Side-chain replacements in a nanobody designed against ribonuclease VapC

The target is ribonuclease VapC from Actinomycetes: MIIADTNVVSELFKPTPDPRVIAWLENASDVTITAVTVGEIWAGIENLPDGRRKTGLRELAEDLFSEFGAEIQDYDFAAAHIYGQIVSARRRLGRPIGYADAQIASICAANGWPVATRNVKDFTDIGIEVINPWDG

The starting binder is a nanobody (VHH) of 120 residues: QLQLVETGGGLVKPGGSLRLSCVVSGFTYPFFIMAWVRQAPGKELEWVSDISVLSGTTYYADSVKGRFTISTDNAKNTLYLQMSSLKPEDTAVYYCARRSLFRKGKMDYWGQGTQVTVSS

Co-folded model of the target and the binder:
């Protein structure tokens, strides 16, 4: 399995997603997302003004997330144990990692799965494989 | 909820032509792969053709290459399969399907199928 980072998933919400990302998804191994990403996407949608755009994005999110179903990965106890190691290691390197990215990375590490992301630097030196769908 | 409805099947003589249609409804994002898959009597499902809706890129099984053409009309939300130079071996139920974007090789939605019979 490959875990898509929030920026990969957000690409699918754009009116014209980058063709490289779409081509990558069409040819990739099995892909899923995390509950962390689900939360970030919903927060972004709910911060919009009420109206047709917000309603349309909610509908898109519901349809998209239903395609992953039970494969959506939780930030659970096993991932939480790894989180401290990741955050500490990145701090020692002088390259601190944000909370959401550290949680996603922890989930990837707990499963032994790659992360797909545009921001490769956010996930380097963590001990997980990093894939950039934009590099085609 | 995504719905796929095939039409255009029927009886045709060898060497003849048919055009199958699949009307797609109930879907909110436009980037997916549509496919035709067939099942001859007593045989396993056989993939026939794919089209990427976004890019328009098409792929064909060797058994149909040069005889069949897959296409879309996005204004009508319709997928087509133009079949020419039909052979008795093309006799099958033809299904329209959507290929999963996230599960490689998995068709996650299927139409009811339409019968194509090629015989004298």
């Amino acid at each position: 399995m490959i875990i898509a980072d929030t920026n990969v998933v957000s690409e699918l919400f754009k009116p014209t997603p980058d063709p490289r990302v779409i081509a990558w998804l069409e040819n990739a191994s099995d892909v899923t997302i995390t509950a962390v990403t689900v939360g970030e996407i919903w927060a972004g949608i709910e911060n919009l003004p009420d109206g047709r755009r917000k309603t349309g994005l909610r509908e898109l999110a519901e349809d998209l997330f239903s395609e992953f179903g039970a494969e959506i990965q939780d930030y659970d106890f096993a991932a939480a144990h790894i989180y401290g190691q990741i955050v500490s290691a990145r701090r020692r390197l002088g390259r601190p990692i944000g909370y959401a990215d550290a949680q996603i990375a922890s989930i990837c590490a707990a499963n032994g799965w790659p992360v797909a992301t545009r921001n490769v630097k956010d996930f380097t030196d963590i001990g997980i494989e990093v894939i950039n769908p934009w590099d085609g | 909820q995504l719905q796929l409805v095939e039409t255009g099947g029927g009886l045709v003589k060898p060497g003849g032509s048919l055009r199958l249609s699949c009307v797609v409804s109930g879907f909110t994002y436009p980037f997916f792969i549509m496919a035709w898959v067939r099942q001859a009597p007593g045989k396993e499902l056989e993939w026939v053709s794919d089209i990427s809706v976004l890019s328009g890129t098409t792929y064909y099984a060797d058994s149909v290459k040069g005889r069949f053409t897959i296409s879309t009309d996005n204004a009508k939300n319709t997928l087509y399969l133009q079949m020419s130079s039909l052979k008795p071996e093309d006799t099958a139920v033809y299904y329209c399907a959507r290929r999963s974007l996230f599960r490689k090789g998995k068709m996650d939605y299927w139409g009811q199928g339409t019968q194509v019979t090629v015989s004298s």

Numbering runs sequentially along each chain and follows no antibody scheme. Every structure and binding effect described here is a computational prediction, not a measurement.

The site combines hydrophobic helical residues of the target, including Leu12, Ile22, Leu25, Leu64 and Phe68, with the acidic Glu26, Asp63 and Glu67 and a loop from Ala28 to Val31. All three binding loops (CDRs) of the starting nanobody touch it. Each candidate is made from, and compared with, the current lead, initially this starting design.

The first candidate changes binder Phe27 to Met and Ser52 to Asp, and its complex is predicted to be less tight. Phe27 in CDR1 has no stable contact, whereas Ser52 in CDR2 hydrogen-bonds to target Glu26. The variant cannot be placed reliably. Repulsion between the new aspartate and Glu26 is plausible, although the replacements are not tested separately.

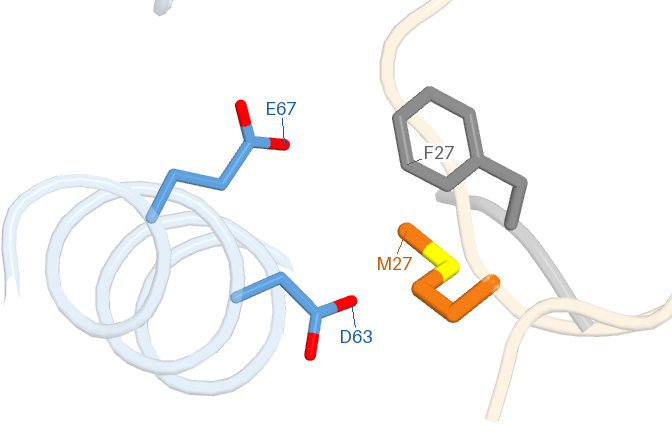
Phe27 to Met, overlaid on the earlier pose near target Asp63 and Glu67, with the old side chain gray, the new one orange and target residues blue. Dashes in these pictures mark polar contacts in a single prediction; only those that persist from model to model count as bonds in the text.

With Ile33 to Thr and Phe102 to Gly, modelled binding drops sharply. Binder Ile33 rests against target Glu26, while Phe102 in CDR3 lies among target Leu12, Leu25, Leu64, Glu67 and Phe68 and pairs its backbone with Val31. No dependable pose emerges. Both replacements remove nonpolar surface, and either could contribute.

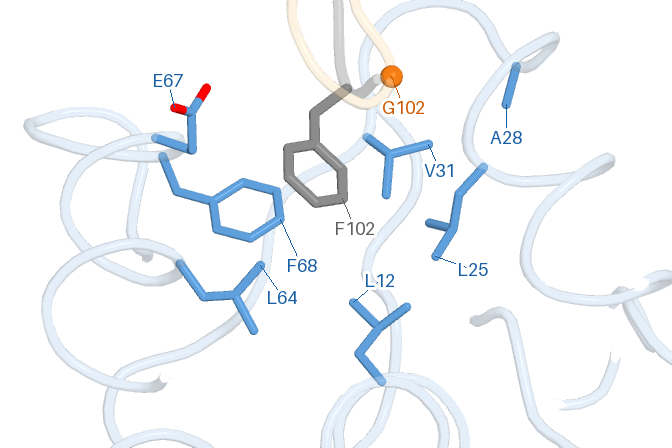
Phe102 to Gly among target Leu12, Leu25, Val31, Leu64 and Phe68.

For predicted binding, Leu54 to Trp with Arg99 to Gln is about neutral, so the starting design is kept. The larger tryptophan in CDR2 retains leucine's contact with target Ile22 and also reaches Pro19. Glutamine in CDR3 gives up arginine's hydrogen bond to the backbone of target Glu26. The effects may cancel, or both may be small.

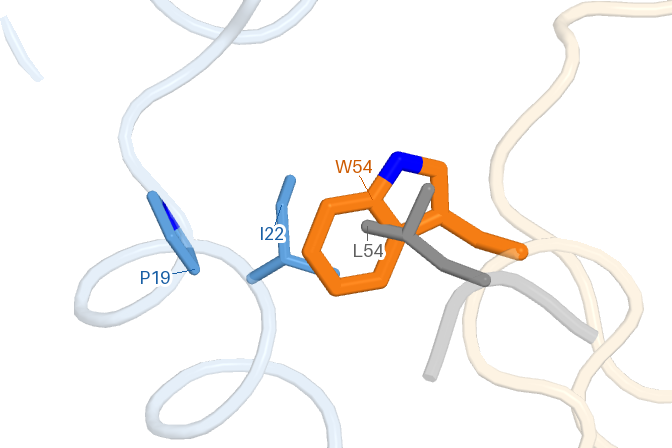
Leu54 to Trp beside target Pro19 and Ile22.

The candidate carrying Phe27 to Tyr and Leu101 to Asp looks like a large step backward in the predictions, and its position on the target is uncertain. Binder Phe27 has no lasting contact to lose, but Leu101 lies against target Leu25 and Glu26. A carboxylate between a hydrophobic side chain and another acid is the likelier source of trouble.

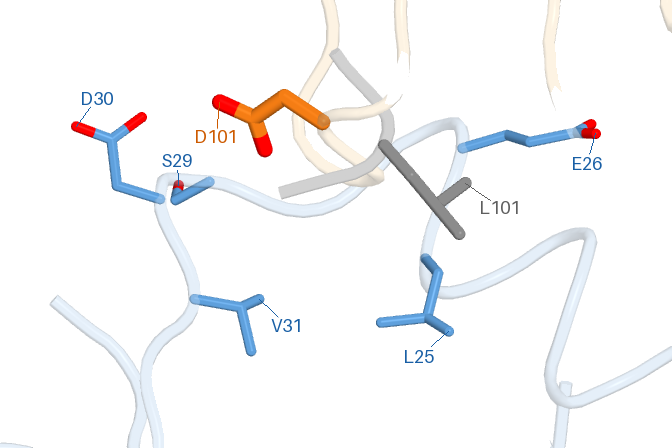
Leu101 to Asp, overlaid on the earlier pose near target Leu25, Glu26 and Asp30.

Against the target, Tyr29 to His with Arg98 to Gly is predicted to perform better than the current lead, and both replacements are carried forward. Histidine in CDR1 keeps tyrosine's hydrogen bond and packing with target Glu67, while leaning on Asp63 instead of Leu64. Glycine in CDR3 forfeits arginine's salt bridge to Glu67.

Elsewhere, binder Phe31 gains contact with target Leu64, Phe32 meets Glu67, and Ser55 hydrogen-bonds to Glu26. Binder Asp108 no longer sits near the like charge of Glu67, though Ile33 and Arg99 lose their contacts with Glu26. The benefit may come from this wider adjustment and cannot be assigned to either replacement.

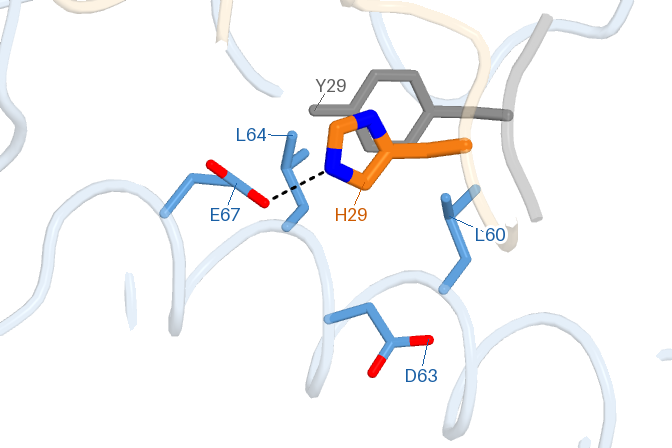
Tyr29 to His beside target Leu60, Asp63, Leu64 and Glu67.

Once Ser100 to Leu and Met107 to Tyr are introduced into CDR3, the binder is predicted to hold the target far more tightly, and this candidate becomes the current lead. Serine only grazes target Glu67, whereas leucine settles against it, plausibly using the nonpolar stem of the glutamate. Position 107 makes no consistent contact with either side chain, so the contacts cannot explain any part it plays. Binder Phe31 trades target Ile22 for Leu60, Phe102 adds packing against Val31, and Arg99 regains its bond to the Glu26 backbone. The hydrogen bond from binder Thr28 to Asp63 and the contact of Phe32 with Glu67 disappear.

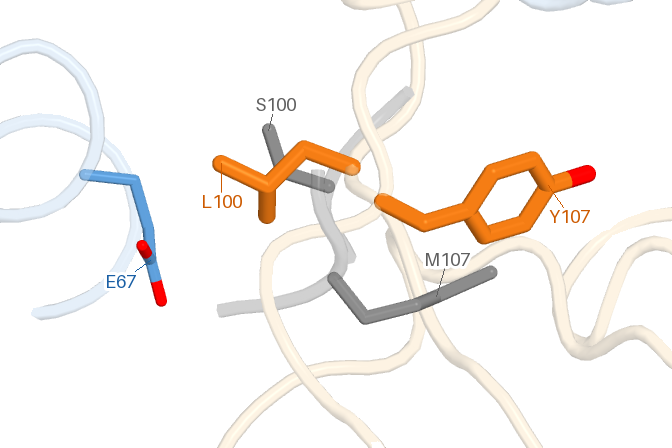
Ser100 to Leu and Met107 to Tyr, shown with target Glu67.

The complex formed with Leu54 to Tyr and Phe102 to Gly is predicted to be about as tight as that of the current lead, which stays. Tyrosine keeps target Ile22 and adds Pro17. Glycine loses the ring's packing against target Val31 and Phe68 but preserves backbone hydrogen bonds with Leu25, Asp30 and Val31. Binder Thr28 and His29 gain contacts, while Phe31, Arg103 and Lys104 lose some. The same glycine earlier accompanied a large loss, with a different partner replacement and a different lead. Here the backbone bonds may suffice, or Tyr54 may compensate.

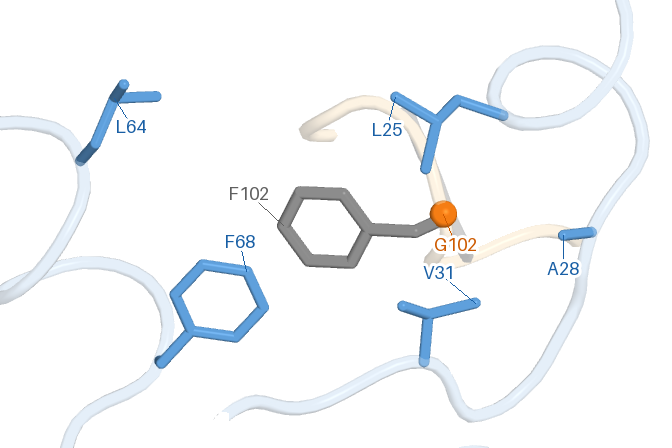
Phe102 to Gly near target Leu25, Ala28, Val31, Leu64 and Phe68.

With Phe31 to Tyr and Lys104 to Tyr, computed binding drops. Binder Phe31 sits among target Leu12, Leu60 and Leu64. Tyrosine still touches Leu12 and hydrogen-bonds to its backbone, but exchanges the other leucines for Pro17. In CDR3, Tyr104 lies against target Asn27 and Ser29, lacking the hydrogen bonds that Lys104 makes to Asn27 and, through its backbone, to Ala28. Binder His29 also leaves Asp63 and Glu67. New bonds from binder Thr28 and Tyr109 to those acids apparently do not repay the losses.

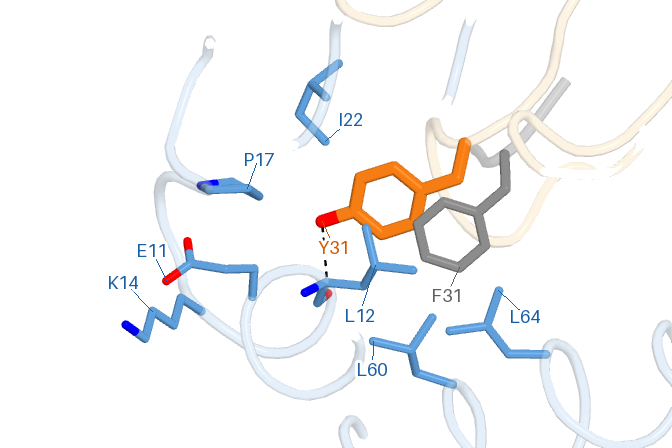
Phe31 to Tyr near target Leu12, Pro17, Leu60 and Leu64.

For predicted binding, Ser55 to Asn with Leu101 to Val is strongly detrimental. In the current lead, Ser55 hydrogen-bonds to target Glu26, and Leu101 covers Leu25 and Glu26. The variant has no trustworthy pose, so the explanation is tentative: the shorter, branched valine may fail to reach its partners, or asparagine may not reproduce the geometry of the serine hydroxyl.

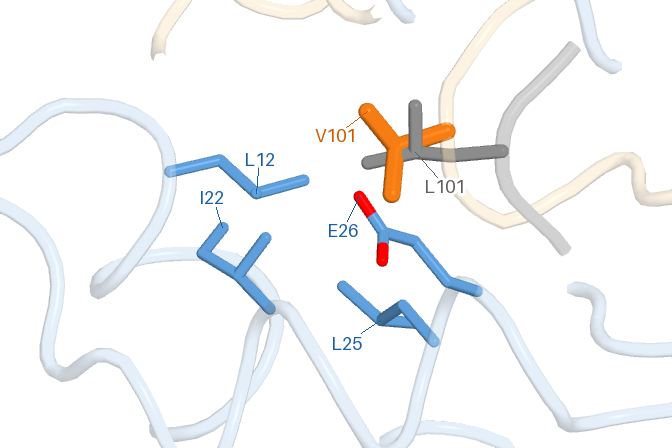
Leu101 to Val near target Leu12, Ile22, Leu25 and Glu26.

The candidate carrying Phe31 to His and Ile33 to Lys looks like a major setback in the model. Histidine touches target Leu12 and bonds to its backbone but loses Leu60 and Leu64, suggesting that a polar ring suits this patch poorly. Lysine rests against target Glu26, as isoleucine does in the current lead, without forming a salt bridge. Binder His29 also loses Glu67, and Ser55 its bond to Glu26.

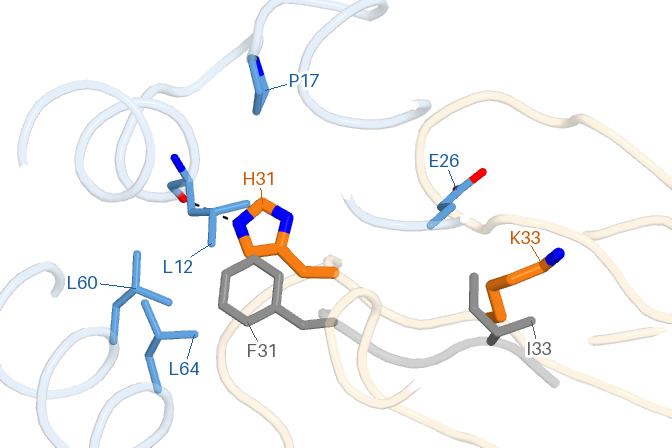
Phe31 to His and Ile33 to Lys, shown with target Leu12, Glu26, Leu60 and Leu64.

Against the target, Thr28 to Asn with Phe102 to Arg is predicted to perform far worse than the current lead. Threonine's packing against target Asp63 dwindles to a marginal contact. Arginine still touches target Phe68, bonds to Val31 and forms salt bridges with Glu67 and Glu71, but the backbone bonds to Leu25 and Asp30 are gone. The pose shifts, and binder His29, Arg103 and Lys104 lose contacts. Charge pairing here seems to come at the expense of the loop's fit.

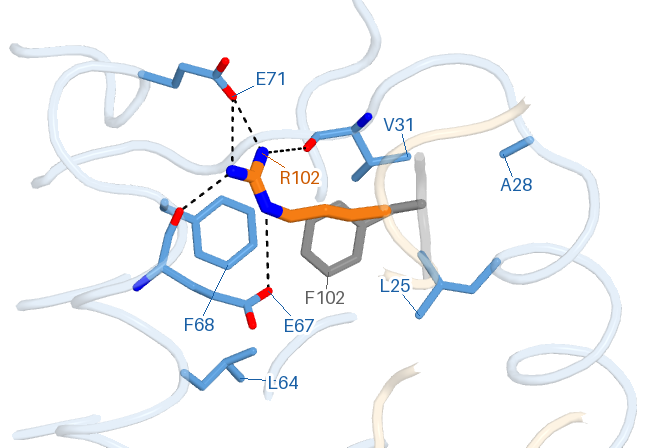
Phe102 to Arg near target Leu25, Val31, Glu67, Phe68 and Glu71.

Once Phe31 to Trp and Arg99 to Asn are introduced, the binder is expected to hold the target far more loosely, and no reliable arrangement is found. Tryptophan may be too bulky for the space phenylalanine fills among target Leu12, Leu60 and Leu64. Asparagine may also fall short of the Glu26 backbone, although losing that bond was tolerated in the earlier candidate with Gln99.

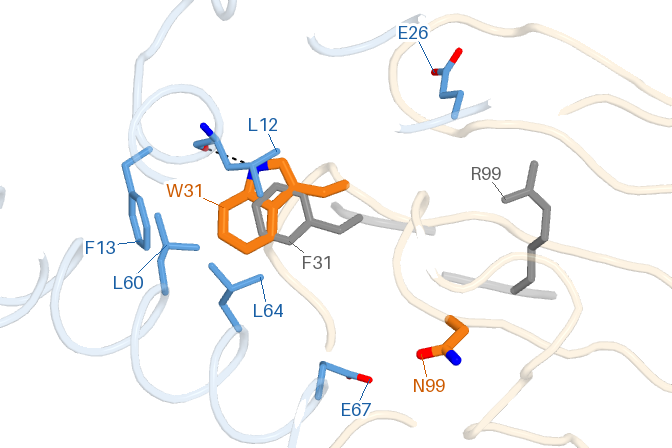
Phe31 to Trp and Arg99 to Asn, shown with target Leu12, Glu26, Leu60 and Leu64.

The complex formed with His29 to Arg and Arg103 to Asn is predicted to be much less tight, and its geometry is unresolved. In the current lead, His29 fits against target Asp63 and Glu67, while Arg103 bonds to the backbones of Ala28 and Val31 and pairs with Glu71. Asparagine cannot supply that salt bridge, and a long arginine may fit position 29 poorly despite the nearby acids.

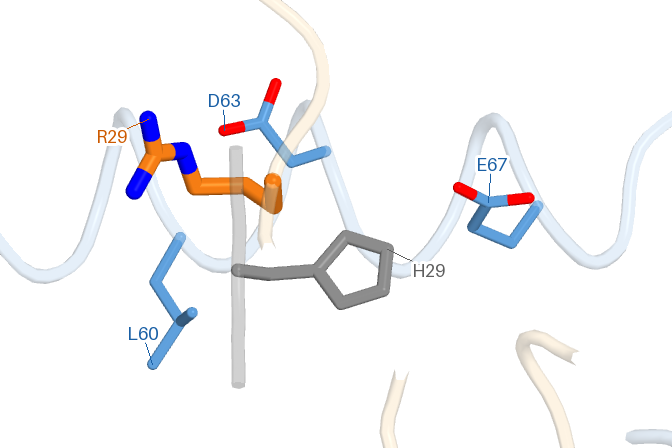
His29 to Arg, overlaid on the earlier pose near target Leu60, Asp63 and Glu67.

With Ser52 to Gly and Thr57 to Ser in CDR2, modelled binding holds roughly steady, and the current lead is retained. Glycine loses serine's hydrogen bond to target Glu26 and most of its packing, while position 57 only brushes Glu26 before and after. Binder Arg103 also loses its backbone bond to Ala28. The Ser52 bond thus appears dispensable, perhaps because Ser55 still engages the same glutamate.

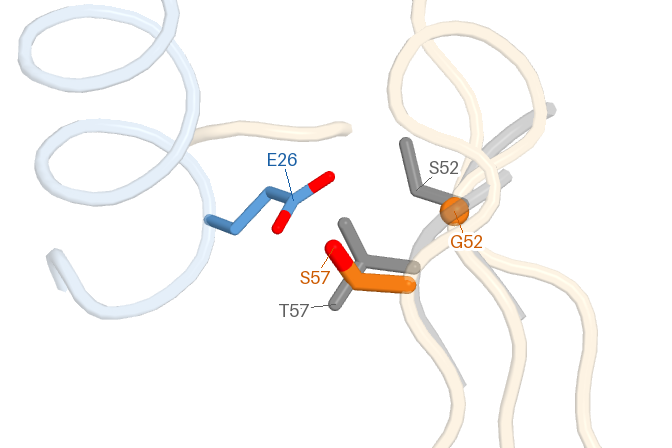
Ser52 to Gly and Thr57 to Ser beside target Glu26.

For predicted binding, Met34 to Leu with Gly98 to Arg is beneficial, and both replacements are kept. Where glycine has no stable contact, arginine restores the salt bridge to target Glu67, although binder Asp108 again approaches that acid. Neither side chain at position 34 in CDR1 steadily touches the target. The salt bridge is an appealing explanation, but an earlier candidate improved while losing it, and an indirect contribution from Leu34 cannot be excluded.

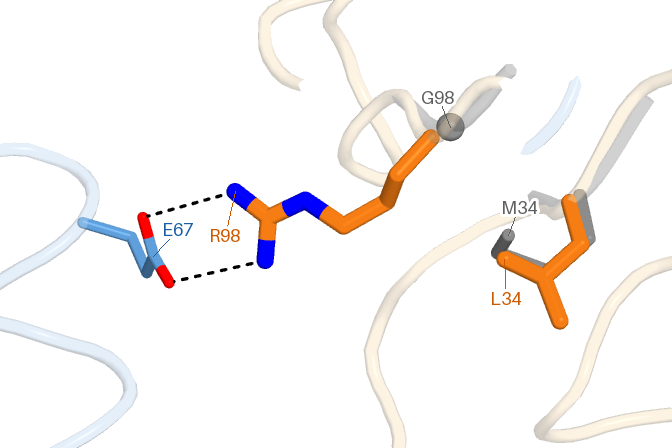
Gly98 to Arg and Met34 to Leu, shown with target Glu67.

This candidate is the best design of the series: QLQLVETGGGLVKPGGSLRLSCVVSGFTHPFFILAWVRQAPGKELEWVSDISVLSGTTYYADSVKGRFTISTDNAKNTLYLQMSSLKPEDTAVYYCARRLLFRKGKYDYWGQGTQVTVSS

It differs from the start by Tyr29 to His, Met34 to Leu, Ser100 to Leu and Met107 to Tyr. Its predicted binding is far better, and its interface is modelled with confidence.

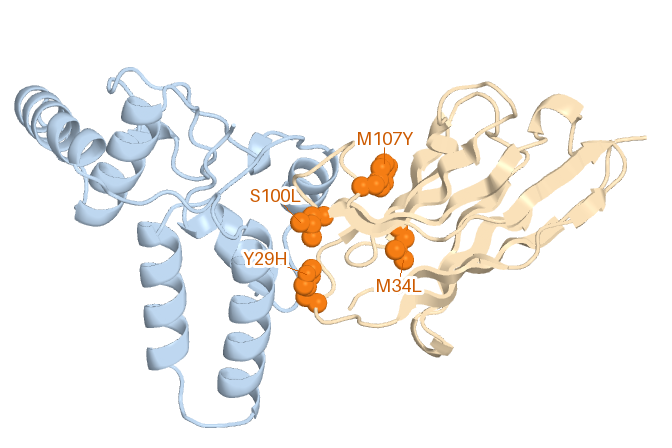
The whole final complex, with the target pale blue, the binder pale orange and side chains that differ from the start as orange spheres.

The predictions favor a binder that covers the target's hydrophobic patches with closely fitted nonpolar side chains: Phe31 against Leu12, Leu60 and Leu64, and Leu101 against Leu25. Around target Glu67, they favor the combination of a hydrogen-bonding His29, a nonpolar Leu100 and a positive Arg98, accompanied by Leu34 and Tyr107, which make no steady contact. They also favor keeping the small hydroxyl of Ser55 at target Glu26 and the backbone of binder residues 102 to 104 paired with the target loop, with Arg103 reaching Glu71. Binder position 54 appears to accept large aromatic rings, and positions 52 and 57 smaller residues, whereas glycine at 102 is tolerated in only one of its two settings.

Because replacements come in pairs, individual liabilities remain inferences. The predictions disfavor candidates that put an acid at binder position 52 or 101 near Glu26, shorten Leu101, give position 31 a more polar or bulkier ring, or make position 33 polar. They also disfavor those with arginine at 29 or 102, suggesting that even at this acidic site, fit matters more than added positive charge.